The target is a bacterial DUF4440 domain-containing protein.

Target sequence: MTVQADLAAFFADYVEAFARRDPDRLSDLWEPVGLFPSPTGNFAMPRAAFRDHCVTLMEFYRQQGVVRPVGDLLSAEALFPDVAQARMAYRMLGEAGEIIATWEHVYILRRSDRWRISLTIADGEMAAWADKGVDL

Starting nanobody, numbered sequentially along the chain: QVKLEESGGGLVQAGRSLRLSCAASEHIKFVSTMGWFRQAPGKERESVAVITLRGGITSYADSVKGRFTISRDNAKKTLYLQMNSLKPEDTAVYYCAALYPPGGEFSSWGQGTQVTVSS

A model of the two together, with the target as the first chain:
Amino acid sequence: MTVQADLAAFFADYVEAFARRDPDRLSDLWEPVGLFPSPTGNFAMPRAAFRDHCVTLMEFYRQQGVVRPVGDLLSAEALFPDVAQARMAYRMLGEAGEIIATWEHVYILRRSDRWRISLTIADGEMAAWADKGVDL
Amino acid sequence: QVKLEESGGGLVQAGRSLRLSCAASEHIKFVSTMGWFRQAPGKERESVAVITLRGGITSYADSVKGRFTISRDNAKKTLYLQMNSLKPEDTAVYYCAALYPPGGEFSSWGQGTQVTVSS
């Protein structure tokens, strides 16, 4: 079974959890502590804090009219046997099927008993919302 | 875009306590997490303590665990940092910051308040 097949299934589960507004499942798909590198340094988020983060994020998406998140796995690559990199493209769809916003995220994942996200590099989500005129 | 203003810094003798406050303006609705960061001269800014706004989940740097307590008053939209048993190595500019989930990083920052701990 290829890493690409594994991660395709993983991100299908991840996107479905967003679509069902299931913060418990979303947080369970992360390592106990997740990393968010940025120009101002690394930020570490414990799983319980990430759960709360996801609740707020999903409320934000709902307010913007997002009905259905769609994700496409652009690439998946084993860096080591149990460490992989993935790039996802997201399209946030409204009730009429219109695209409300799009962006890409990069992930590092590690496999122990199963694959979990260790780290994400956010790539323009804030800018995507600003381009839509959203004032946070 | 939340506006953040720190207060409560100053000069304090080692072993004493200080309480920092951070007043938040309107537009806090989609802030998921707030925190305190600090930067000593010649060093990189580091996370001190964070708290989620919905569930009150806290996390602390190892160097302050057991001595510092982050809290907030929902009614006053104010974030606090109680700093007990202060040490000279706690000397830094302390910043209040807010995290908006769409970016995944702390994107709103206060101007900072100086804390100086003398022997």

The structures and binding effects described here, however plausible, are computed and have not been measured.

The first design makes the CDR2 swap T52S and is expected to be a stronger binder than the starting nanobody. Serine keeps threonine's hydrogen bond to target D52 and its contact with target A49, but no longer packs against D52. Removing the methyl group may let the binder settle closer, since its Q1, I57 and L99 gain packing against target L136, P46 and H53, respectively. This design becomes the parent sequence.

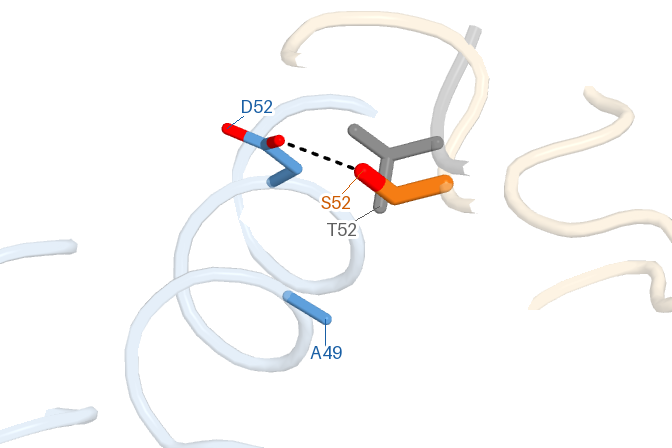
T52S is shown with the old side chain in gray, the new one in orange, and target A49 and D52 in blue. In every panel, a dashed line is a polar contact in that particular model; only those that persist from model to model count as bonds in the text.

G55S, also in CDR2, leaves predicted binding about the same. The backbone still hydrogen-bonds to target D52 and the new hydroxyl joins in, but binder I57 loses contact with target P46, and binder P102 with target W129. These changes may cancel out, and glycine stays.

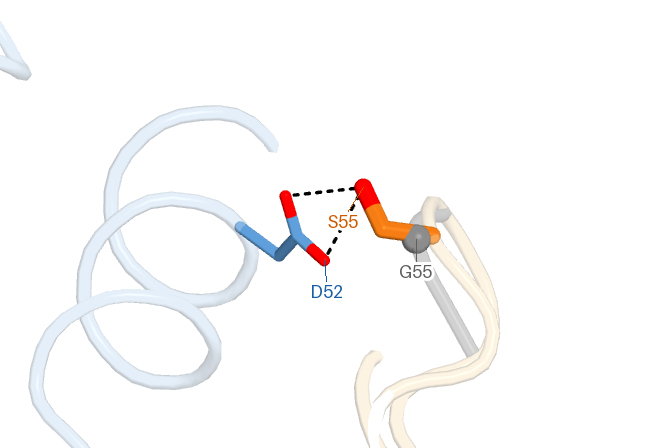
G55S is shown beside target D52.

With V31F/R54K, the nanobody is expected to be a weaker binder. CDR1 position 31 only grazes target T56 with either side chain. In CDR2, lysine keeps arginine's packing on target D52 and V55 and adds T56. Elsewhere, binder Q1 lets go of target L136, and binder L99 of target H53. Neither swap can be blamed separately, and both are dropped.

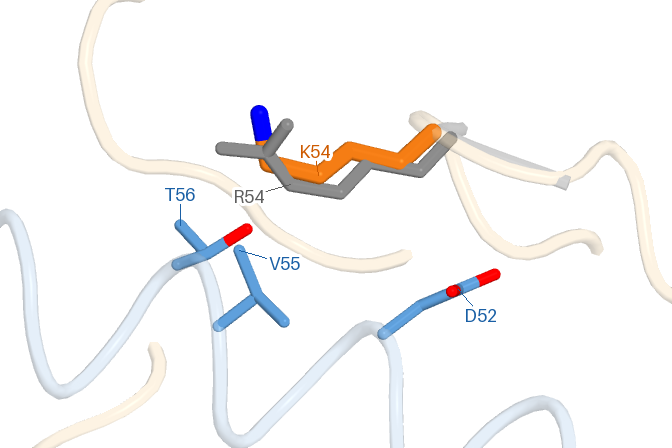
R54K is shown with target D52, V55 and T56.

F30W/S107H yields what is expected to be a stronger binder. In CDR1, tryptophan retains the contacts with target E59, F60 and Q63 and extends to L136. In CDR3, histidine rests against target M126, which serine hardly reached. Binder R54 also gains a salt bridge to target E59, and the backbone of binder P101 a hydrogen bond to target H53. The larger rings plausibly cover more nonpolar surface, though their separate contributions are unknown. Both enter the parent sequence.

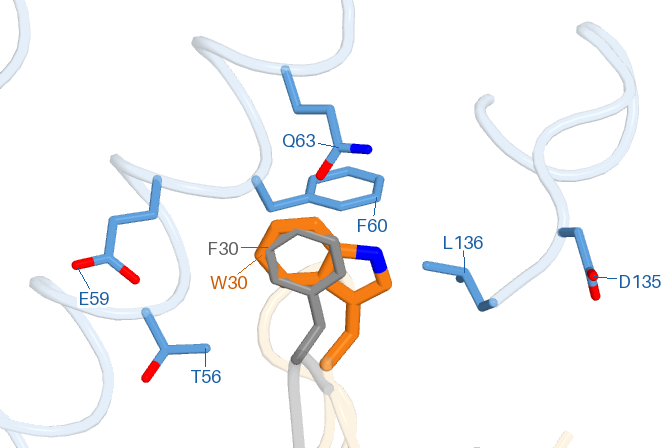
F30W is shown among target T56, E59, F60, Q63, D135 and L136.

A weaker binder is expected from S52A. Alanine still touches target A49, but it has no hydroxyl to donate a hydrogen bond to target D52 and no longer packs there. This suggests that small size alone is not enough at this CDR2 position, and serine is retained.

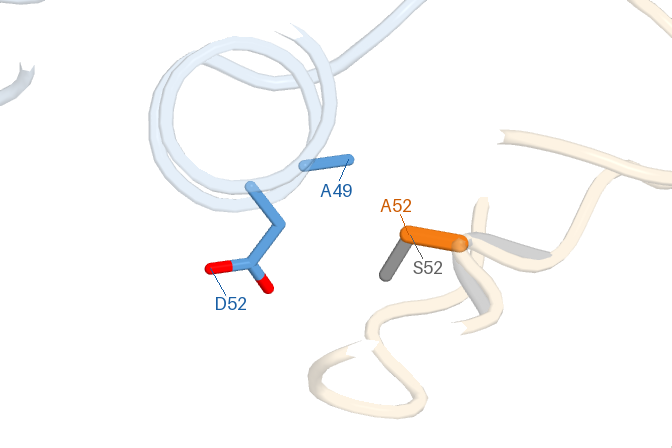
S52A is shown with target A49 and D52.

The CDR2 design R54Y/G55P is expected to be a much weaker binder than the parent sequence. Tyrosine gives up arginine's salt bridge to target E59 and its packing on V55, and only brushes D52. Proline lies against target D52 but, lacking an amide hydrogen, cannot replace glycine's backbone hydrogen bond. The pair probably deprives this acidic helix of suitable partners, and is discarded.

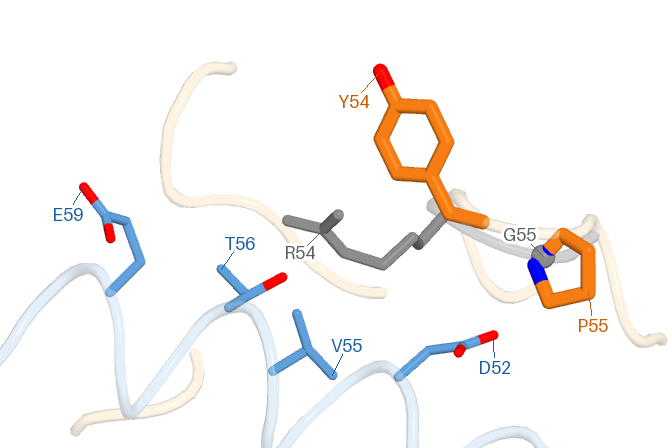
R54Y/G55P is shown with target D52, V55, T56 and E59.

F106S, in CDR3, is expected to make the nanobody a weaker binder. Phenylalanine packs against target F43, whereas serine meets target M126 in a shifted pose. Binder T33, V50 and A97 take up contact with F43, but apparently do not make up for the aromatic pairing. F106 stays.

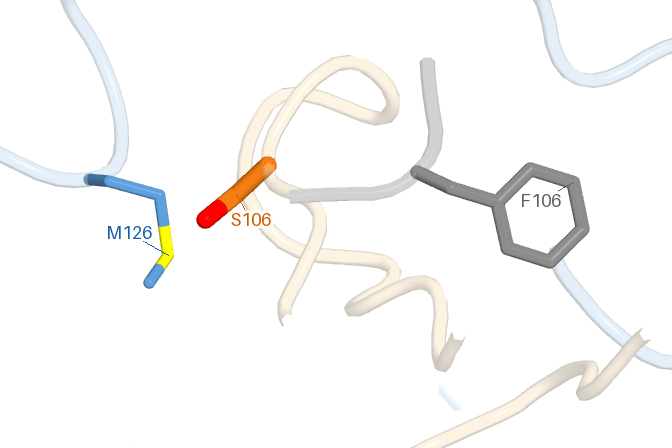
F106S is shown near target M126, with the old binder superimposed on the new pose.

The CDR3 swap Y100E is also expected to give a weaker binder. Tyrosine lies against target M126 and L136, which glutamate scarcely reaches, and binder W30 loses its own contact with L136. A charged side chain seems a poor match for this nonpolar patch, so the parent sequence is unchanged.

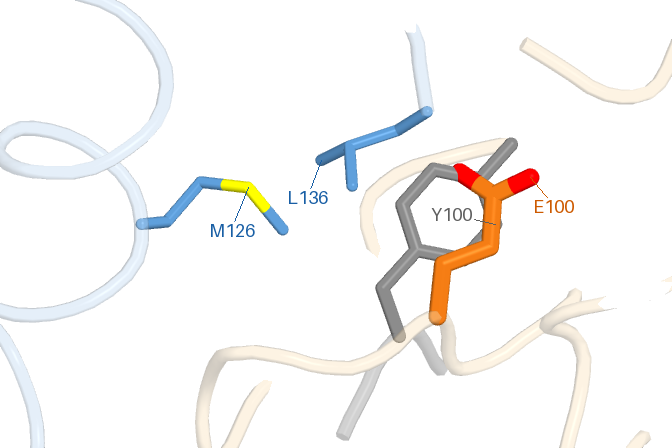
Y100E is shown beside target M126 and L136.

For I57L/P102A, the expectation is a much weaker binder. In CDR2, leucine keeps the contact with target A48 but loses P46 and A49, and binder S52 loses its packing too. In CDR3, alanine holds on to target F60 and L136 but not E125 or W129. Both loops appear to fit less closely, so the cost cannot be assigned to either swap, and neither is kept.

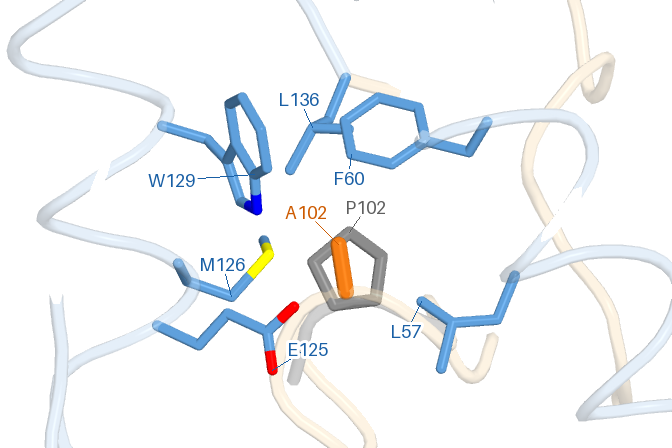
P102A is shown with target L57, F60, E125, M126, W129 and L136.

P102G alone is expected to produce a stronger binder. Proline's packing against target F60, E125, W129 and L136 gives way to glancing contacts with target H53, L57, A122 and E125. Binder P101 now meets F60, though it loses its hydrogen bond to H53. The contacts do not readily explain the gain; glycine may allow CDR3 a more favorable backbone shape. The swap joins the parent sequence.

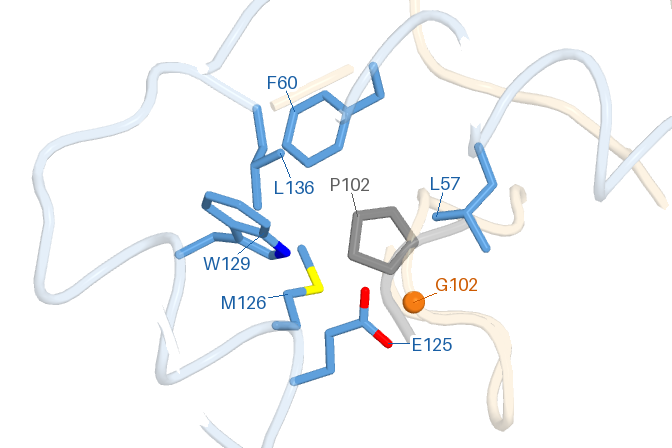
P102G is shown with target L57, F60, E125, M126, W129 and L136.

G55S/E105D is expected to be a weaker binder than this new parent sequence. In CDR3, aspartate packs against and hydrogen-bonds to target S38 and T40, which glutamate only skimmed. Binder S55 bonds to target D52 through its side chain instead of its backbone, and framework F37 parts from target G41. The new polar bonds may not repay the cost of shedding water. G55S was neutral earlier, which hints at E105D, but the background has since changed. Both are dropped.

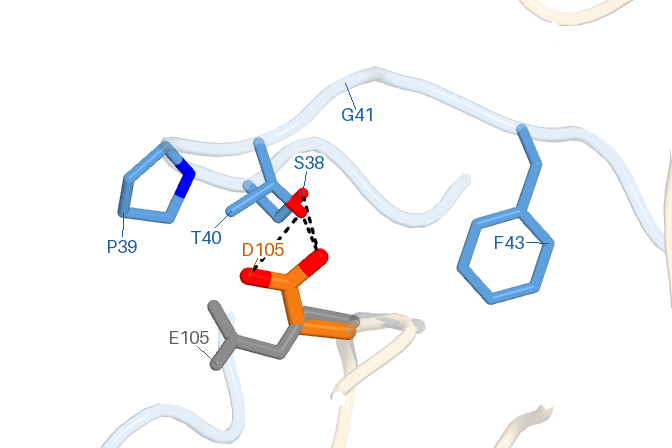
E105D is shown with target S38, P39, T40, G41 and F43.

S52I is expected to result in a much weaker binder. Isoleucine packs on target M45 and A49, but the hydrogen bond to target D52 disappears, as does the one from the backbone of binder G55. New bonds from binder Q1 to target D135 and from binder Y100 to target E125 do not compensate. Taken with the threonine and alanine results, this suggests that the site favors a hydroxyl with minimal bulk. Serine remains.

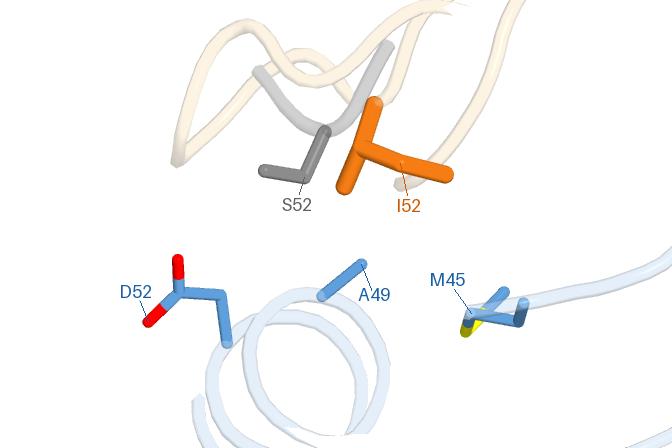
S52I is shown with target M45, A49 and D52.

With Y100F, a weaker binder is expected. Phenylalanine keeps the contacts with target M126 and L136 and adds F60 and W129, while the CDR3 backbone gains hydrogen bonds to target H53 and A122. However, binder F37, S47 and S52 lose packing on target G41, F43 and D52, respectively. A closer fit at CDR3 may come at the expense of the rest of the interface, and tyrosine is kept.

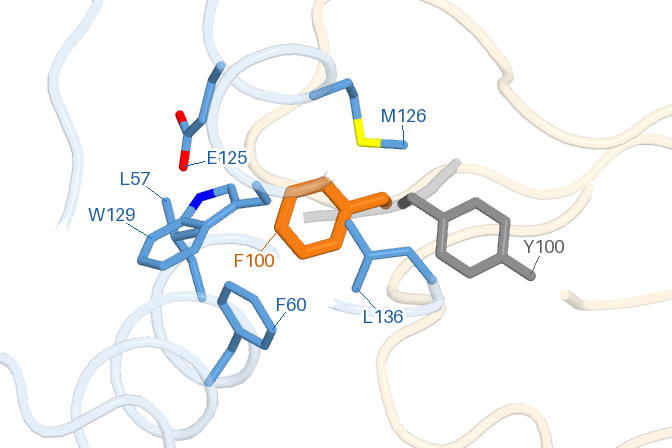
Y100F is shown among target L57, F60, E125, M126, W129 and L136.

The CDR3 design L99Y is likewise expected to be a weaker binder. Tyrosine preserves leucine's contact with target F43 and reaches H53, and binder E105 gains a hydrogen bond to target T40. Framework F37 comes away from target G41, but the contacts otherwise offer little explanation. The ring may be too large or too polar for the site, and it is not adopted.

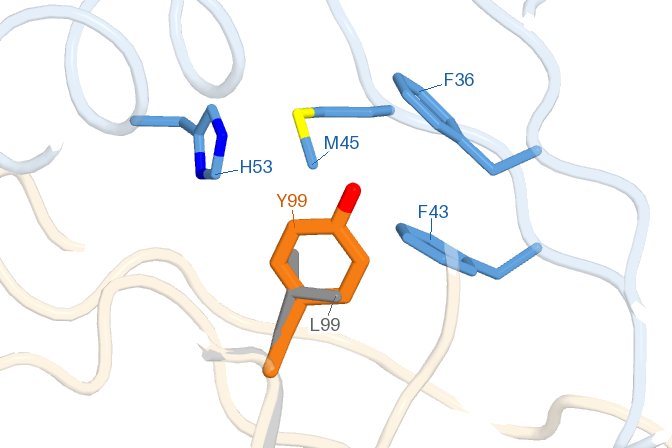
L99Y is shown with target F36, F43, M45 and H53.

Pairing two CDR3 swaps in L99N/G104T gives what is expected to be a weaker binder. Asparagine makes only faint contact with target F43, where leucine packed. Threonine presses on target F36 and T120 where glycine sat loosely, and binder F37 again leaves target G41. Lost nonpolar contact or a crowded loop could be responsible, and neither swap is carried forward.

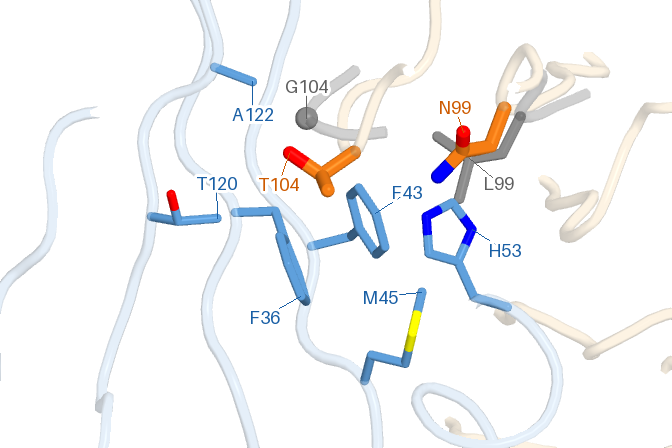
L99N/G104T is shown with target F36, F43, M45, H53, T120 and A122.

E105Q is expected to bind about as well as the parent sequence. Like glutamate, glutamine only skirts target S38, P39, T40 and F43, and it also grazes D123. The charge at this CDR3 position seems to matter little, and glutamate stays.

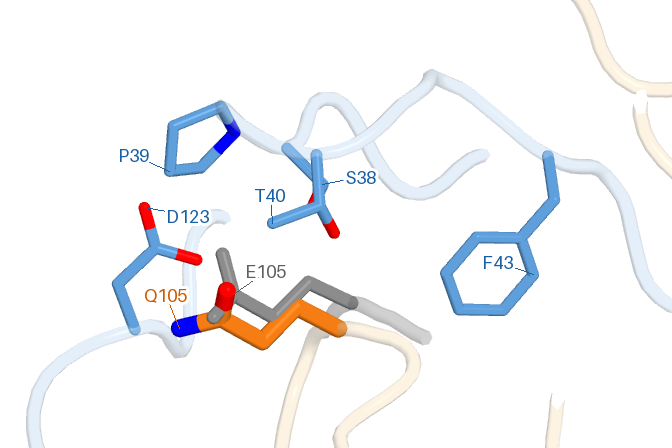
E105Q is shown with target S38, P39, T40, F43 and D123.

A much weaker binder is expected from G55K/F106Q. In CDR2, lysine keeps the backbone hydrogen bond to target D52 but brings a positive charge close to target R51. In CDR3, glutamine touches target M126 and loses phenylalanine's packing on F43 and backbone bond to T40, while binder H107 comes off M126. Charge repulsion and the missing ring may both contribute, and the pair is rejected.

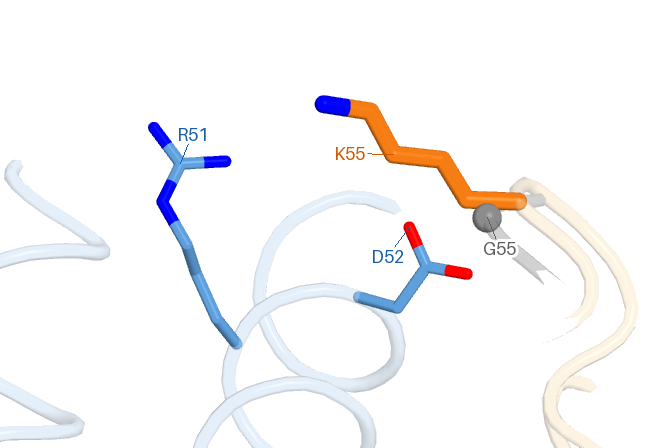
G55K is shown beside target R51 and D52.

The best design overall carries F30W/T52S/P102G/S107H and is expected to be a much stronger binder than the starting nanobody, with a confidently modelled interface.

Final sequence: QVKLEESGGGLVQAGRSLRLSCAASEHIKWVSTMGWFRQAPGKERESVAVISLRGGITSYADSVKGRFTISRDNAKKTLYLQMNSLKPEDTAVYYCAALYPGGGEFHSWGQGTQVTVSS

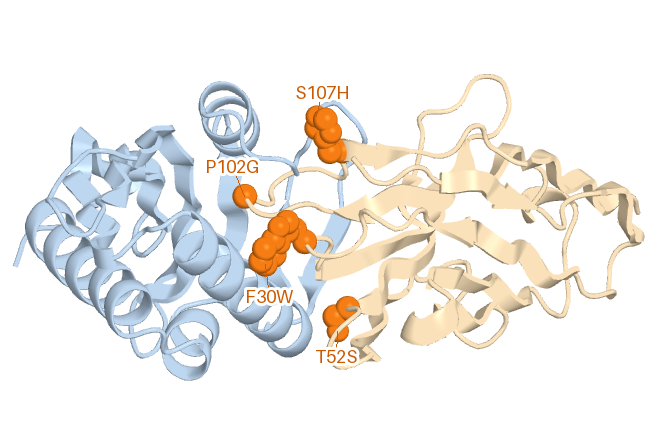
The final complex is shown with the target in pale blue, the binder in pale orange, and side chains that differ from the start as orange spheres.

The predictions favor a binder that meets target D52 with compact hydrogen-bond donors: serine at binder position 52 and the backbone at position 55, where glycine suffices. Beside them, binder R54 lies along the acidic helix, I57 covers target P46, A48 and A49, and binder S32 hydrogen-bonds to target H53.

Elsewhere they favor nonpolar and aromatic packing. Binder L99 and F106 meet target F43, and binder Y100 covers target M126 and L136. Binder W30 and H107, favored as a pair, place rings against target F60 and M126. Glycine is preferred to proline at binder position 102, and framework F37, S47 and W109 rest on target G41, F43 and T40.

The predictions argue against bulk or a missing hydroxyl at binder position 52, and against polar replacements at 99, 100 and 106. Proline or lysine at 55, tyrosine at 54 and leucine at 57 are suspect, though each appears only alongside another swap. Extra local contacts, as with Y100F and L99Y, do not ensure stronger predicted binding when contacts elsewhere are lost.